Shaping a nanobody against a MarR family regulator

The target is a MarR family winged helix-turn-helix transcriptional regulator from Pseudomonadota.

Target sequence: MAEHIADPEADRTLTLAGDLRVALGAVIRRLRDQANPGDLTWSQKSVLSRIEREGPATISALARAEGVRPQSMGATVSGLETAGWLHGAPDPNDGRQTVLSLTPACVDMIRA

Starting nanobody, numbered sequentially rather than by an antibody scheme: EVQLVESGGGLVQAGGSLRLSCVASGITSLSDYNAWYRQPPGNERDWVATIYRSNTYYADSVKGRFTVSRDNAKNTLYLQMNSLEPEDTATYYCWDYRYSIWGQGTLVTVSS

Backbone model:
Amino acid sequence: MAEHIADPEADRTLTLAGDLRVALGAVIRRLRDQANPGDLTWSQKSVLSRIEREGPATISALARAEGVRPQSMGATVSGLETAGWLHGAPDPNDGRQTVLSLTPACVDMIRA
Amino acid sequence: EVQLVESGGGLVQAGGSLRLSCVASGITSLSDYNAWYRQPPGNERDWVATIYRSNTYYADSVKGRFTVSRDNAKNTLYLQMNSLEPEDTATYYCWDYRYSIWGQGTLVTVSS
Repeated sequence: MAEHIADPEADRTLTLAGDLRVALGAVIRRLRDQANPGDLTWSQKSVLSRIEREGPATISALARAEGVRPQSMGATVSGLETAGWLHGAPDPNDGRQTVLSLTPACVDMIRA
Repeated sequence: EVQLVESGGGLVQAGGSLRLSCVASGITSLSDYNAWYRQPPGNERDWVATIYRSNTYYADSVKGRFTVSRDNAKNTLYLQMNSLEPEDTATYYCWDYRYSIWGQGTLVTVSS
């Protein structure tokens, strides 16, 4: 962490590598978005895949598992619900939380 | 071959109750992930309820009035519908996650 403060050339190399990684990521996302059905983002696909493997899950559990804040997961899930890939219901163990499940259309899409 | 057959639909007055059944054949048991959907006349199929292992989940419009259950010994999924309203009028379908199959549907008509 603090061990790298004395090497300006290593800092420049790390910055350049980071910029390149970001640029490559953006290109990969655009290519993948073109090929993906329904314009699904990487985050949306990751969520669908997790629910498929592990079953219905709360927004809070999904956010923790995906390493994002609940607000960000809420937006991702909202897009999936609007598109017809997920539907939500109150969690029977905590009615303040929403549990997300795959729709049959989503299951058909994933297995196609 | 795997088939799902819904039954128990019919004409009922508002405030009444019906119990729908969905019998599976061609498999040893239903999967642990089943759902009920309904299609109101002239509309798209809407999610009603899901049962996943021992957990049940309901759409807001039916919560507190409908109960989904499963009897694995009979390979049968049930939907108990109480306090029926005219807006509950629809063809009701059952669905099984593992095979991603639908039944033929059973019509429920709720008169005012």

All structures and changes in binding described here are computed predictions, and none has been checked by experiment.

The first candidate carries T56Q in the nanobody's CDR2, and its predicted affinity stays level with that of the parent sequence, the best design so far. Threonine and glutamine both only graze target P92. Binder Y57 gains a contact with target A89, to no evident benefit, and the swap is not kept.

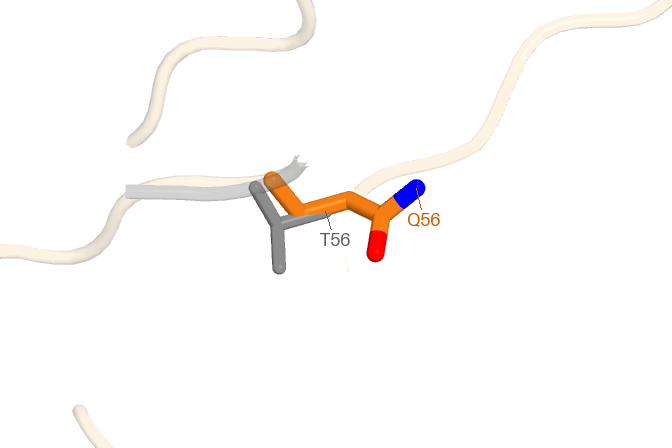
T56Q, with the old side chain gray and the new one orange; target residues, blue in close-ups, are too distant to be drawn here. Each close-up shows one of several predicted models, with close polar atoms joined by dashes; only those that persist from model to model count as bonds in the text.

With W95Y in CDR3, predicted binding is diminished. The tryptophan lies against P104 and V107 on a target helix, whereas the tyrosine variant cannot be placed reliably on the target. A smaller, more polar ring may cover this nonpolar patch less well.

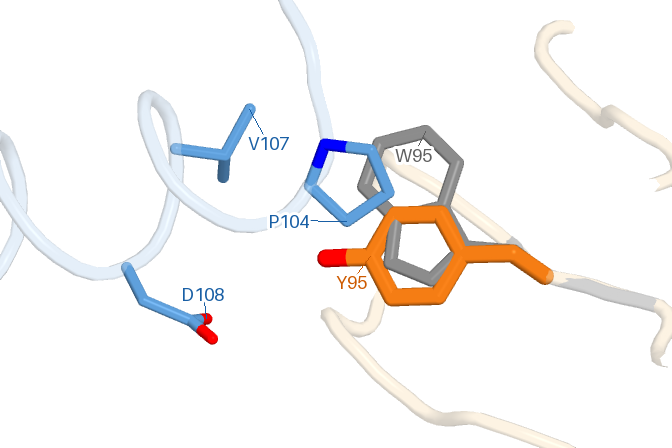
W95Y, laid onto the parent's pose, with target P104, V107 and D108.

The computed reading of Y52L in CDR2 is a probable loss in affinity. The tyrosine rests on G55 and P56 in a target loop, and with leucine the binding geometry becomes uncertain. Flat aromatic rings often sit well against glycine and proline, a fit that a branched side chain may not reproduce.

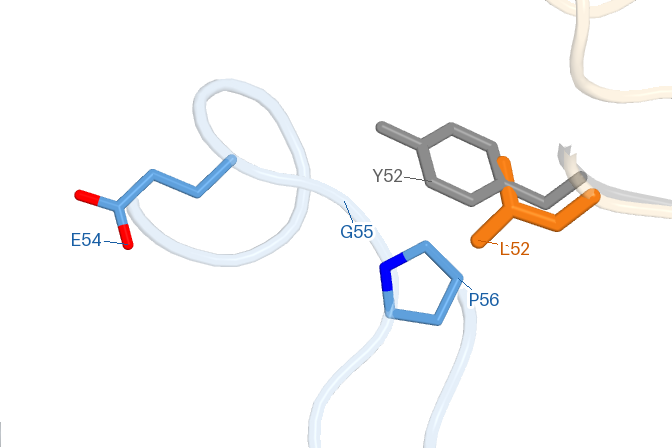
Y52L beside target E54, G55 and P56.

The model suggests that Y57A, also in CDR2, leaves affinity lower than before. The tyrosine spans target P56, P92 and V99. The variant gives no dependable structure, but alanine's single methyl group is presumably too small to bridge these nonpolar residues.

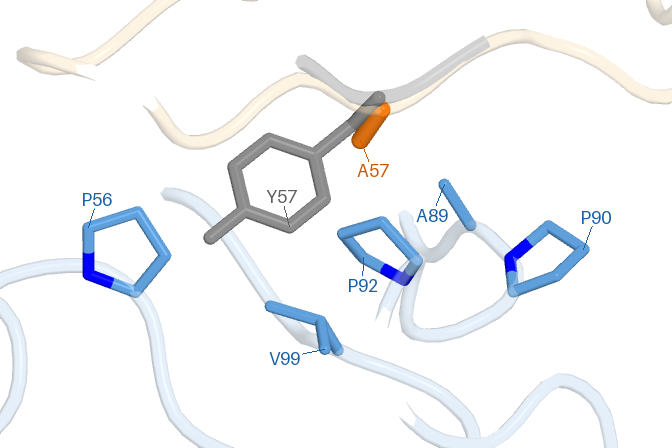
Y57A, laid onto the parent's pose, with target P56, A89, P92 and V99.

For the Y97D candidate, predicted affinity falls sharply. This CDR3 tyrosine leans on target V107 while its backbone hydrogen-bonds to target R111. Aspartate might seem a natural partner for that arginine, yet no trustworthy complex emerges. Putting a charge where a ring covered valine is probably costly.

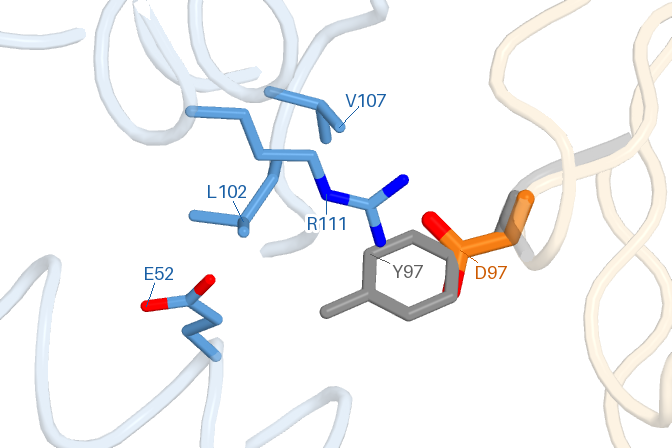
Y97D, laid onto the parent's pose, with target E52, V107 and R111.

With T50Q in CDR2, modelled binding is greatly enhanced. Threonine scarcely reaches target H87, but the longer glutamine hydrogen-bonds to both H87 and S101 on the target's strands. These bonds appear to outweigh the loss of a contact between binder Y33 and target P56. This candidate becomes the parent sequence.

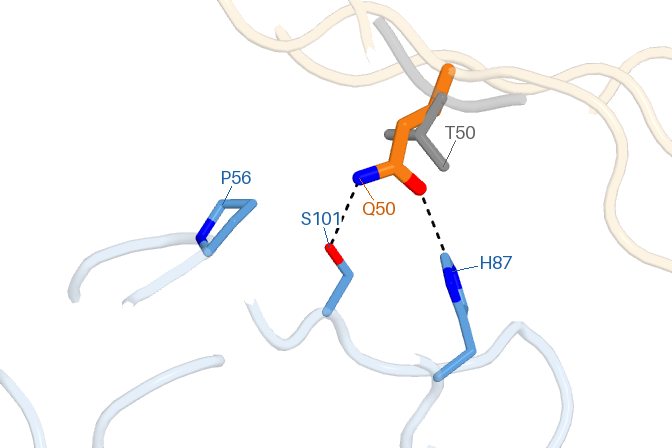
T50Q with target P56, H87 and S101.

The prediction for Y58V in CDR2 is probably no real difference in affinity. Tyrosine brushes target A89 and P90, and valine brushes only P90. Unlike its neighbour Y57, this ring seems to contribute little, and the parent sequence stands.

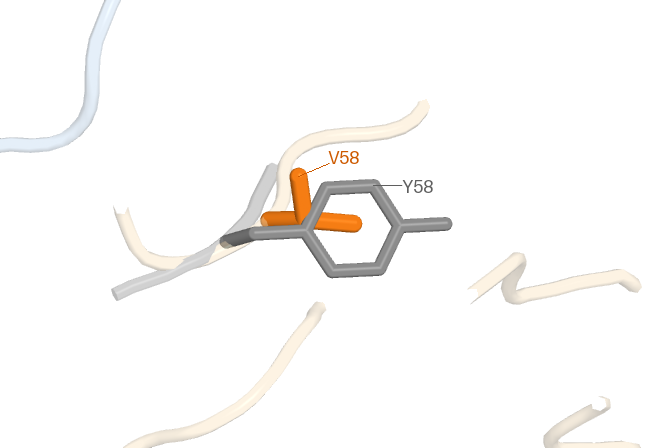
Y58V, with no target residue near enough to draw.

The model indicates that Y52R lowers affinity. In the current parent sequence, the tyrosine covers target G55 and P56 and also hydrogen-bonds to the backbone of target E54. Arginine keeps only the P56 contact and forms no salt bridge with E54, so a nearby opposite charge apparently does not make up for the ring.

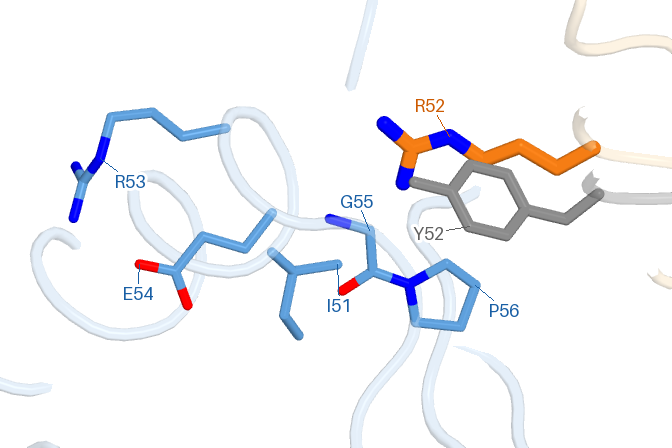
Y52R with target R53, E54, G55 and P56.

For the Y97W candidate, computed affinity falls. The tyrosine now hydrogen-bonds to the backbone of target E52 as well as touching target V107. Tryptophan loses both contacts and keeps only its own backbone bond to target R111, which suggests that the larger ring cannot settle into the same space.

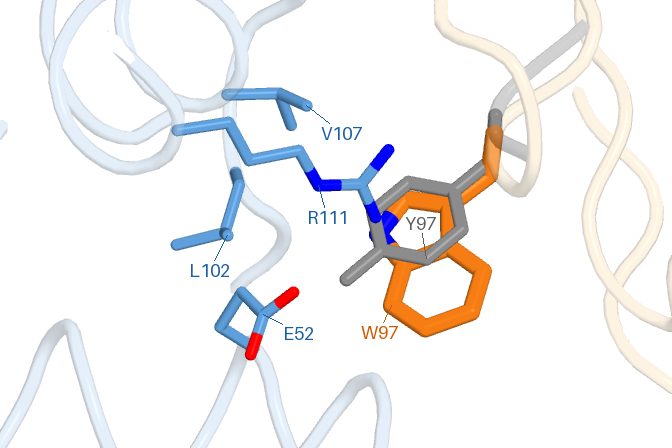
Y97W with target E52, L102, V107 and R111.

When Y52L is made again, this time alongside Q50, predicted binding is diminished. Leucine reaches target P56 but gives up the G55 contact and the bond to the E54 backbone. As with arginine, touching the proline alone seems a poor substitute for what tyrosine provides.

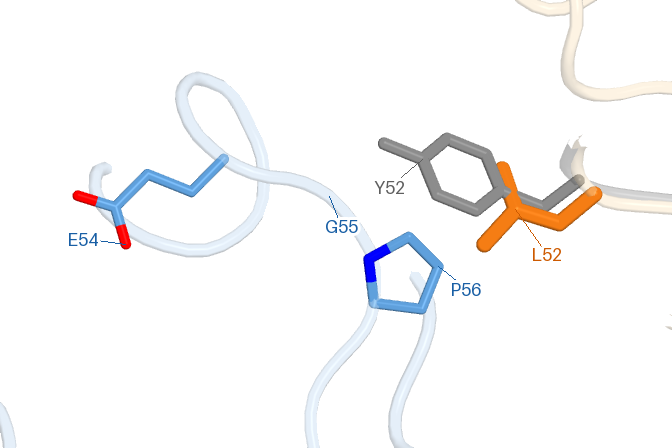
Y52L with target E54, G55 and P56.

The computed reading of Y33I in CDR1 is a probable gain in affinity. The tyrosine's hydrogen bond to the backbone of target L102 disappears, while isoleucine restores the packing against target P56 that was lost with T50Q. A snug nonpolar contact may be worth more here than a hydrogen bond that competes with water. I33 joins Q50 in the parent sequence.

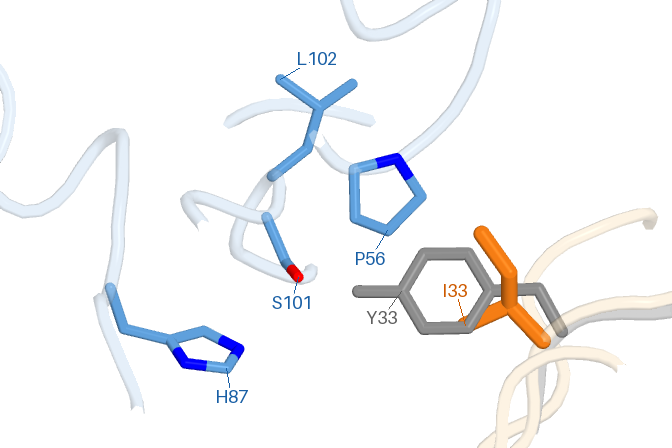
Y33I with target P56, H87, S101 and L102.

The model suggests that W95I leaves affinity far lower than before. The parent's tryptophan still covers target P104 and V107, and the isoleucine variant has no reliable placement. Being hydrophobic is apparently not enough at this position, which may need the breadth of the indole ring.

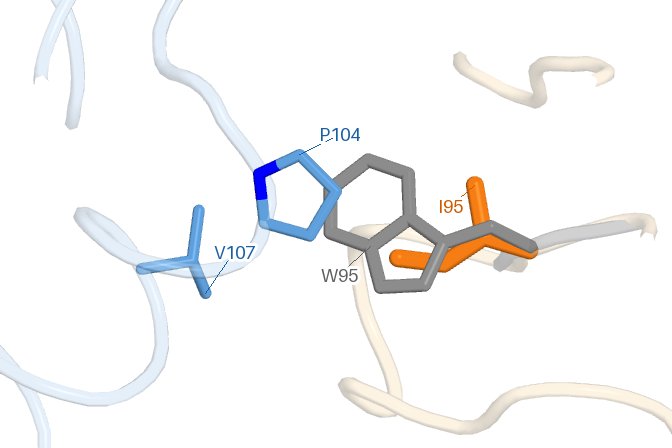
W95I, laid onto the parent's pose, with target P104 and V107.

For the Y57L candidate, predicted affinity stays level. Leucine holds on to target P92 and V99, although the tyrosine's contact with target A89 goes, as does that between binder N55 and target P92. Set beside the alanine result, this suggests that nonpolar bulk matters more here than aromaticity. The parent sequence keeps Y57.

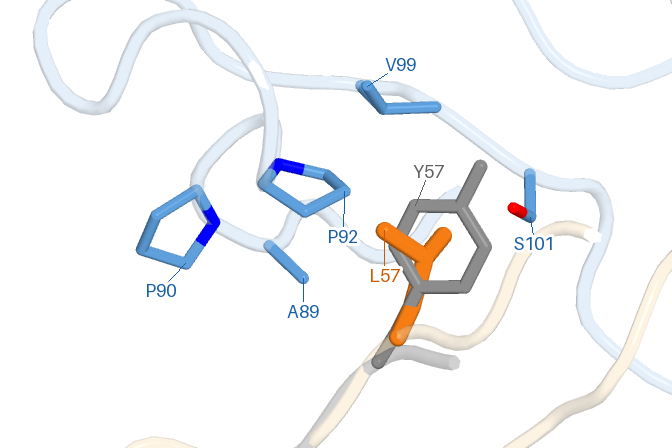
Y57L with target A89, P90, P92 and V99.

With D32N in CDR1, modelled binding is preserved. Neither residue makes a lasting contact with the target, which is consistent with the removal of the charge mattering little. The swap is not carried forward.

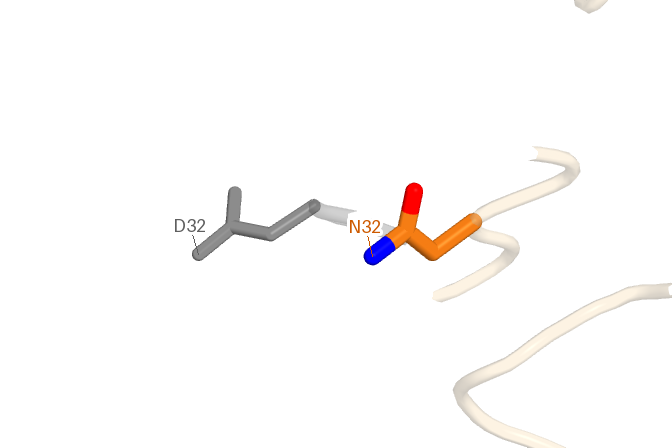
D32N, with the old binder laid onto the new pose and no target residue near enough to draw.

The prediction for S100G in CDR3 is a probable loss in affinity. Serine hydrogen-bonds to target D108, whereas glycine, lacking a side chain, only skims target D108 and R111. The lost bond is the likely cause, and a more flexible loop may add to the cost.

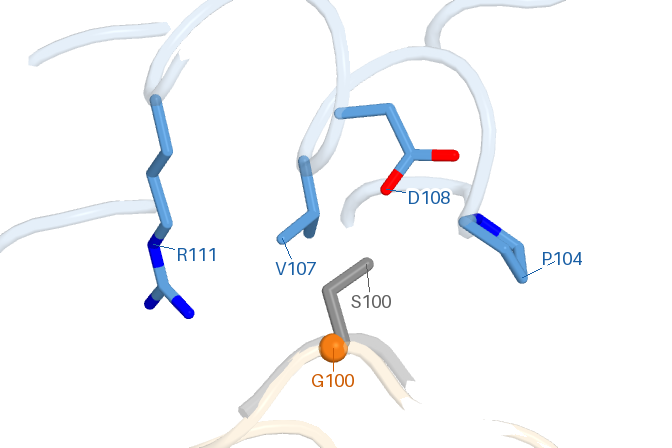
S100G with target P104, V107, D108 and R111.

The model indicates that W95Y, repeated with I33 and Q50 in place, leaves affinity much lower. Without the tryptophan over target P104 and V107, the complex is again poorly defined. The improvements elsewhere do not seem to have relaxed the need for this large ring.

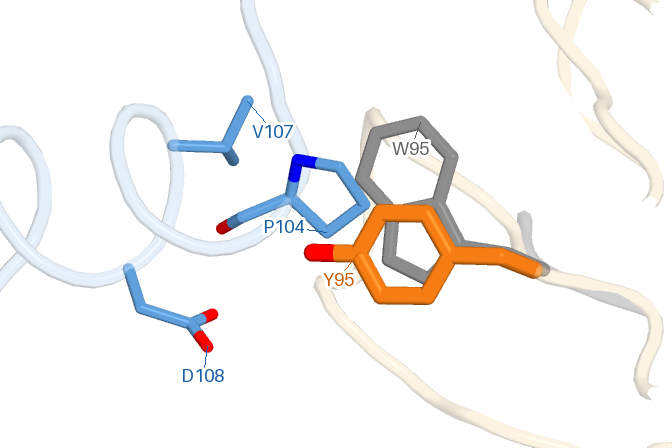
W95Y, laid onto the parent's pose, beside target P104, V107 and D108.

For the Y57R candidate, computed affinity falls steeply. The tyrosine sits among target A89, P92 and V99, all nonpolar, and no convincing arrangement is found for the arginine variant. Since leucine is tolerated, the trouble is more plausibly a long, charged side chain on this patch than the missing ring.

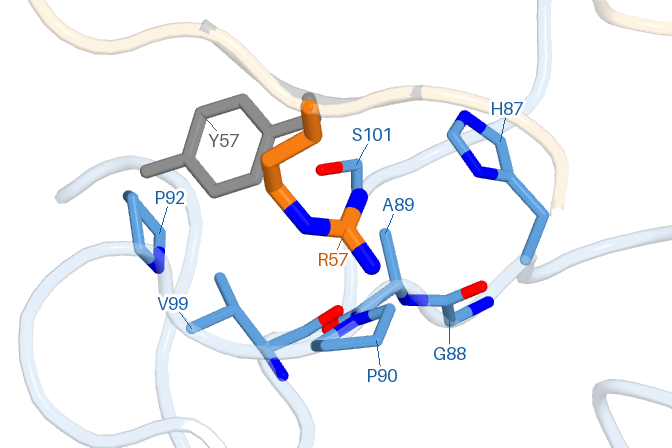
Y57R, laid onto the parent's pose, with target A89, P92 and V99.

With Y97F, predicted binding is enhanced. Removing the hydroxyl ends the hydrogen bond to the backbone of target E52, but the ring now packs against that residue, and the contacts with target V107 and R111 survive. Taken with the aspartate and tryptophan results, this points to a site that suits a single nonpolar ring. F97 enters the parent sequence.

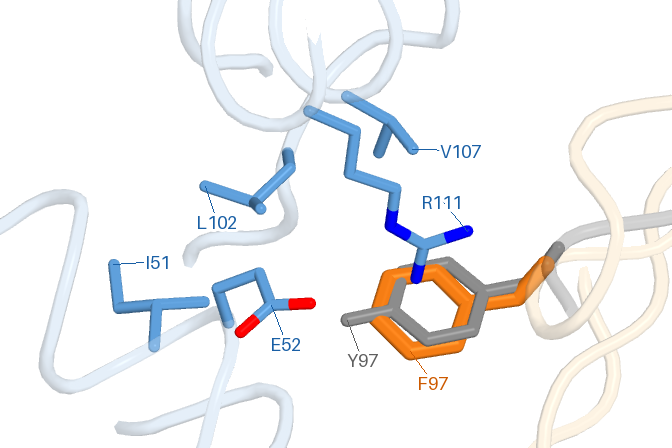
Y97F with target I51, E52, V107 and R111.

The computed reading of Y99T in CDR3 is probably no real difference in affinity. Both side chains make only glancing contact with target R111, so there seems little to gain or lose, and Y99 stays.

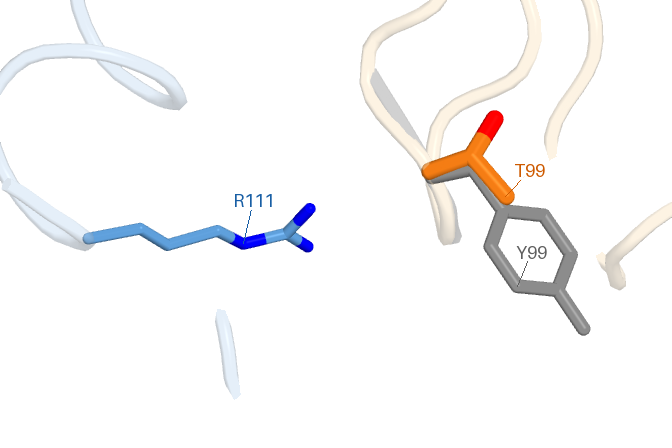
Y99T beside target R111.

The best design overall combines Y33I, T50Q and Y97F. It is predicted to bind far better than the starting nanobody, and its interface is modelled with confidence.

Final sequence: EVQLVESGGGLVQAGGSLRLSCVASGITSLSDINAWYRQPPGNERDWVAQIYRSNTYYADSVKGRFTVSRDNAKNTLYLQMNSLEPEDTATYYCWDFRYSIWGQGTLVTVSS

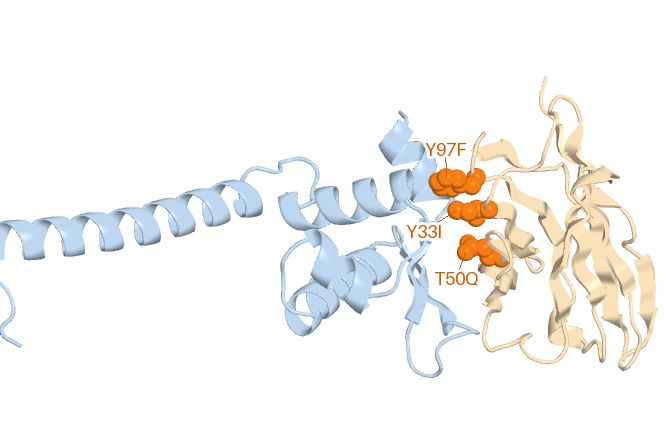
The final complex, with the target pale blue, the binder pale orange and the side chains changed by Y33I, T50Q and Y97F as orange spheres.

Against this target, the predictions favor well-fitted nonpolar side chains supported by a few hydrogen bonds. On the helix bearing target P104 and V107, they favor tryptophan at binder position 95 and phenylalanine at 97, with framework Y37 and W102 also resting on the proline. Binder S100 bonds to target D108, and the backbone of binder residues 97 and 98 holds target R111.

Across the target's strands and loops, the predictions favor glutamine at binder position 50, whose bond to target S101 persists in the final model although the one to H87 does not. Isoleucine at 33 and tyrosine at 52 meet target P56, and framework W47 covers target H87 and A89. Binder position 57 needs a bulky, largely nonpolar residue, tyrosine or leucine, against target P92 and V99.

The swaps to avoid, by these predictions, are a smaller side chain at binder position 95, aspartate or tryptophan at 97, alanine or arginine at 57, leucine or arginine at 52, and glycine at 100. Binder positions 32, 56, 58 and 99 have little or no contact with the target, and the swaps tried there leave expected affinity about where it was.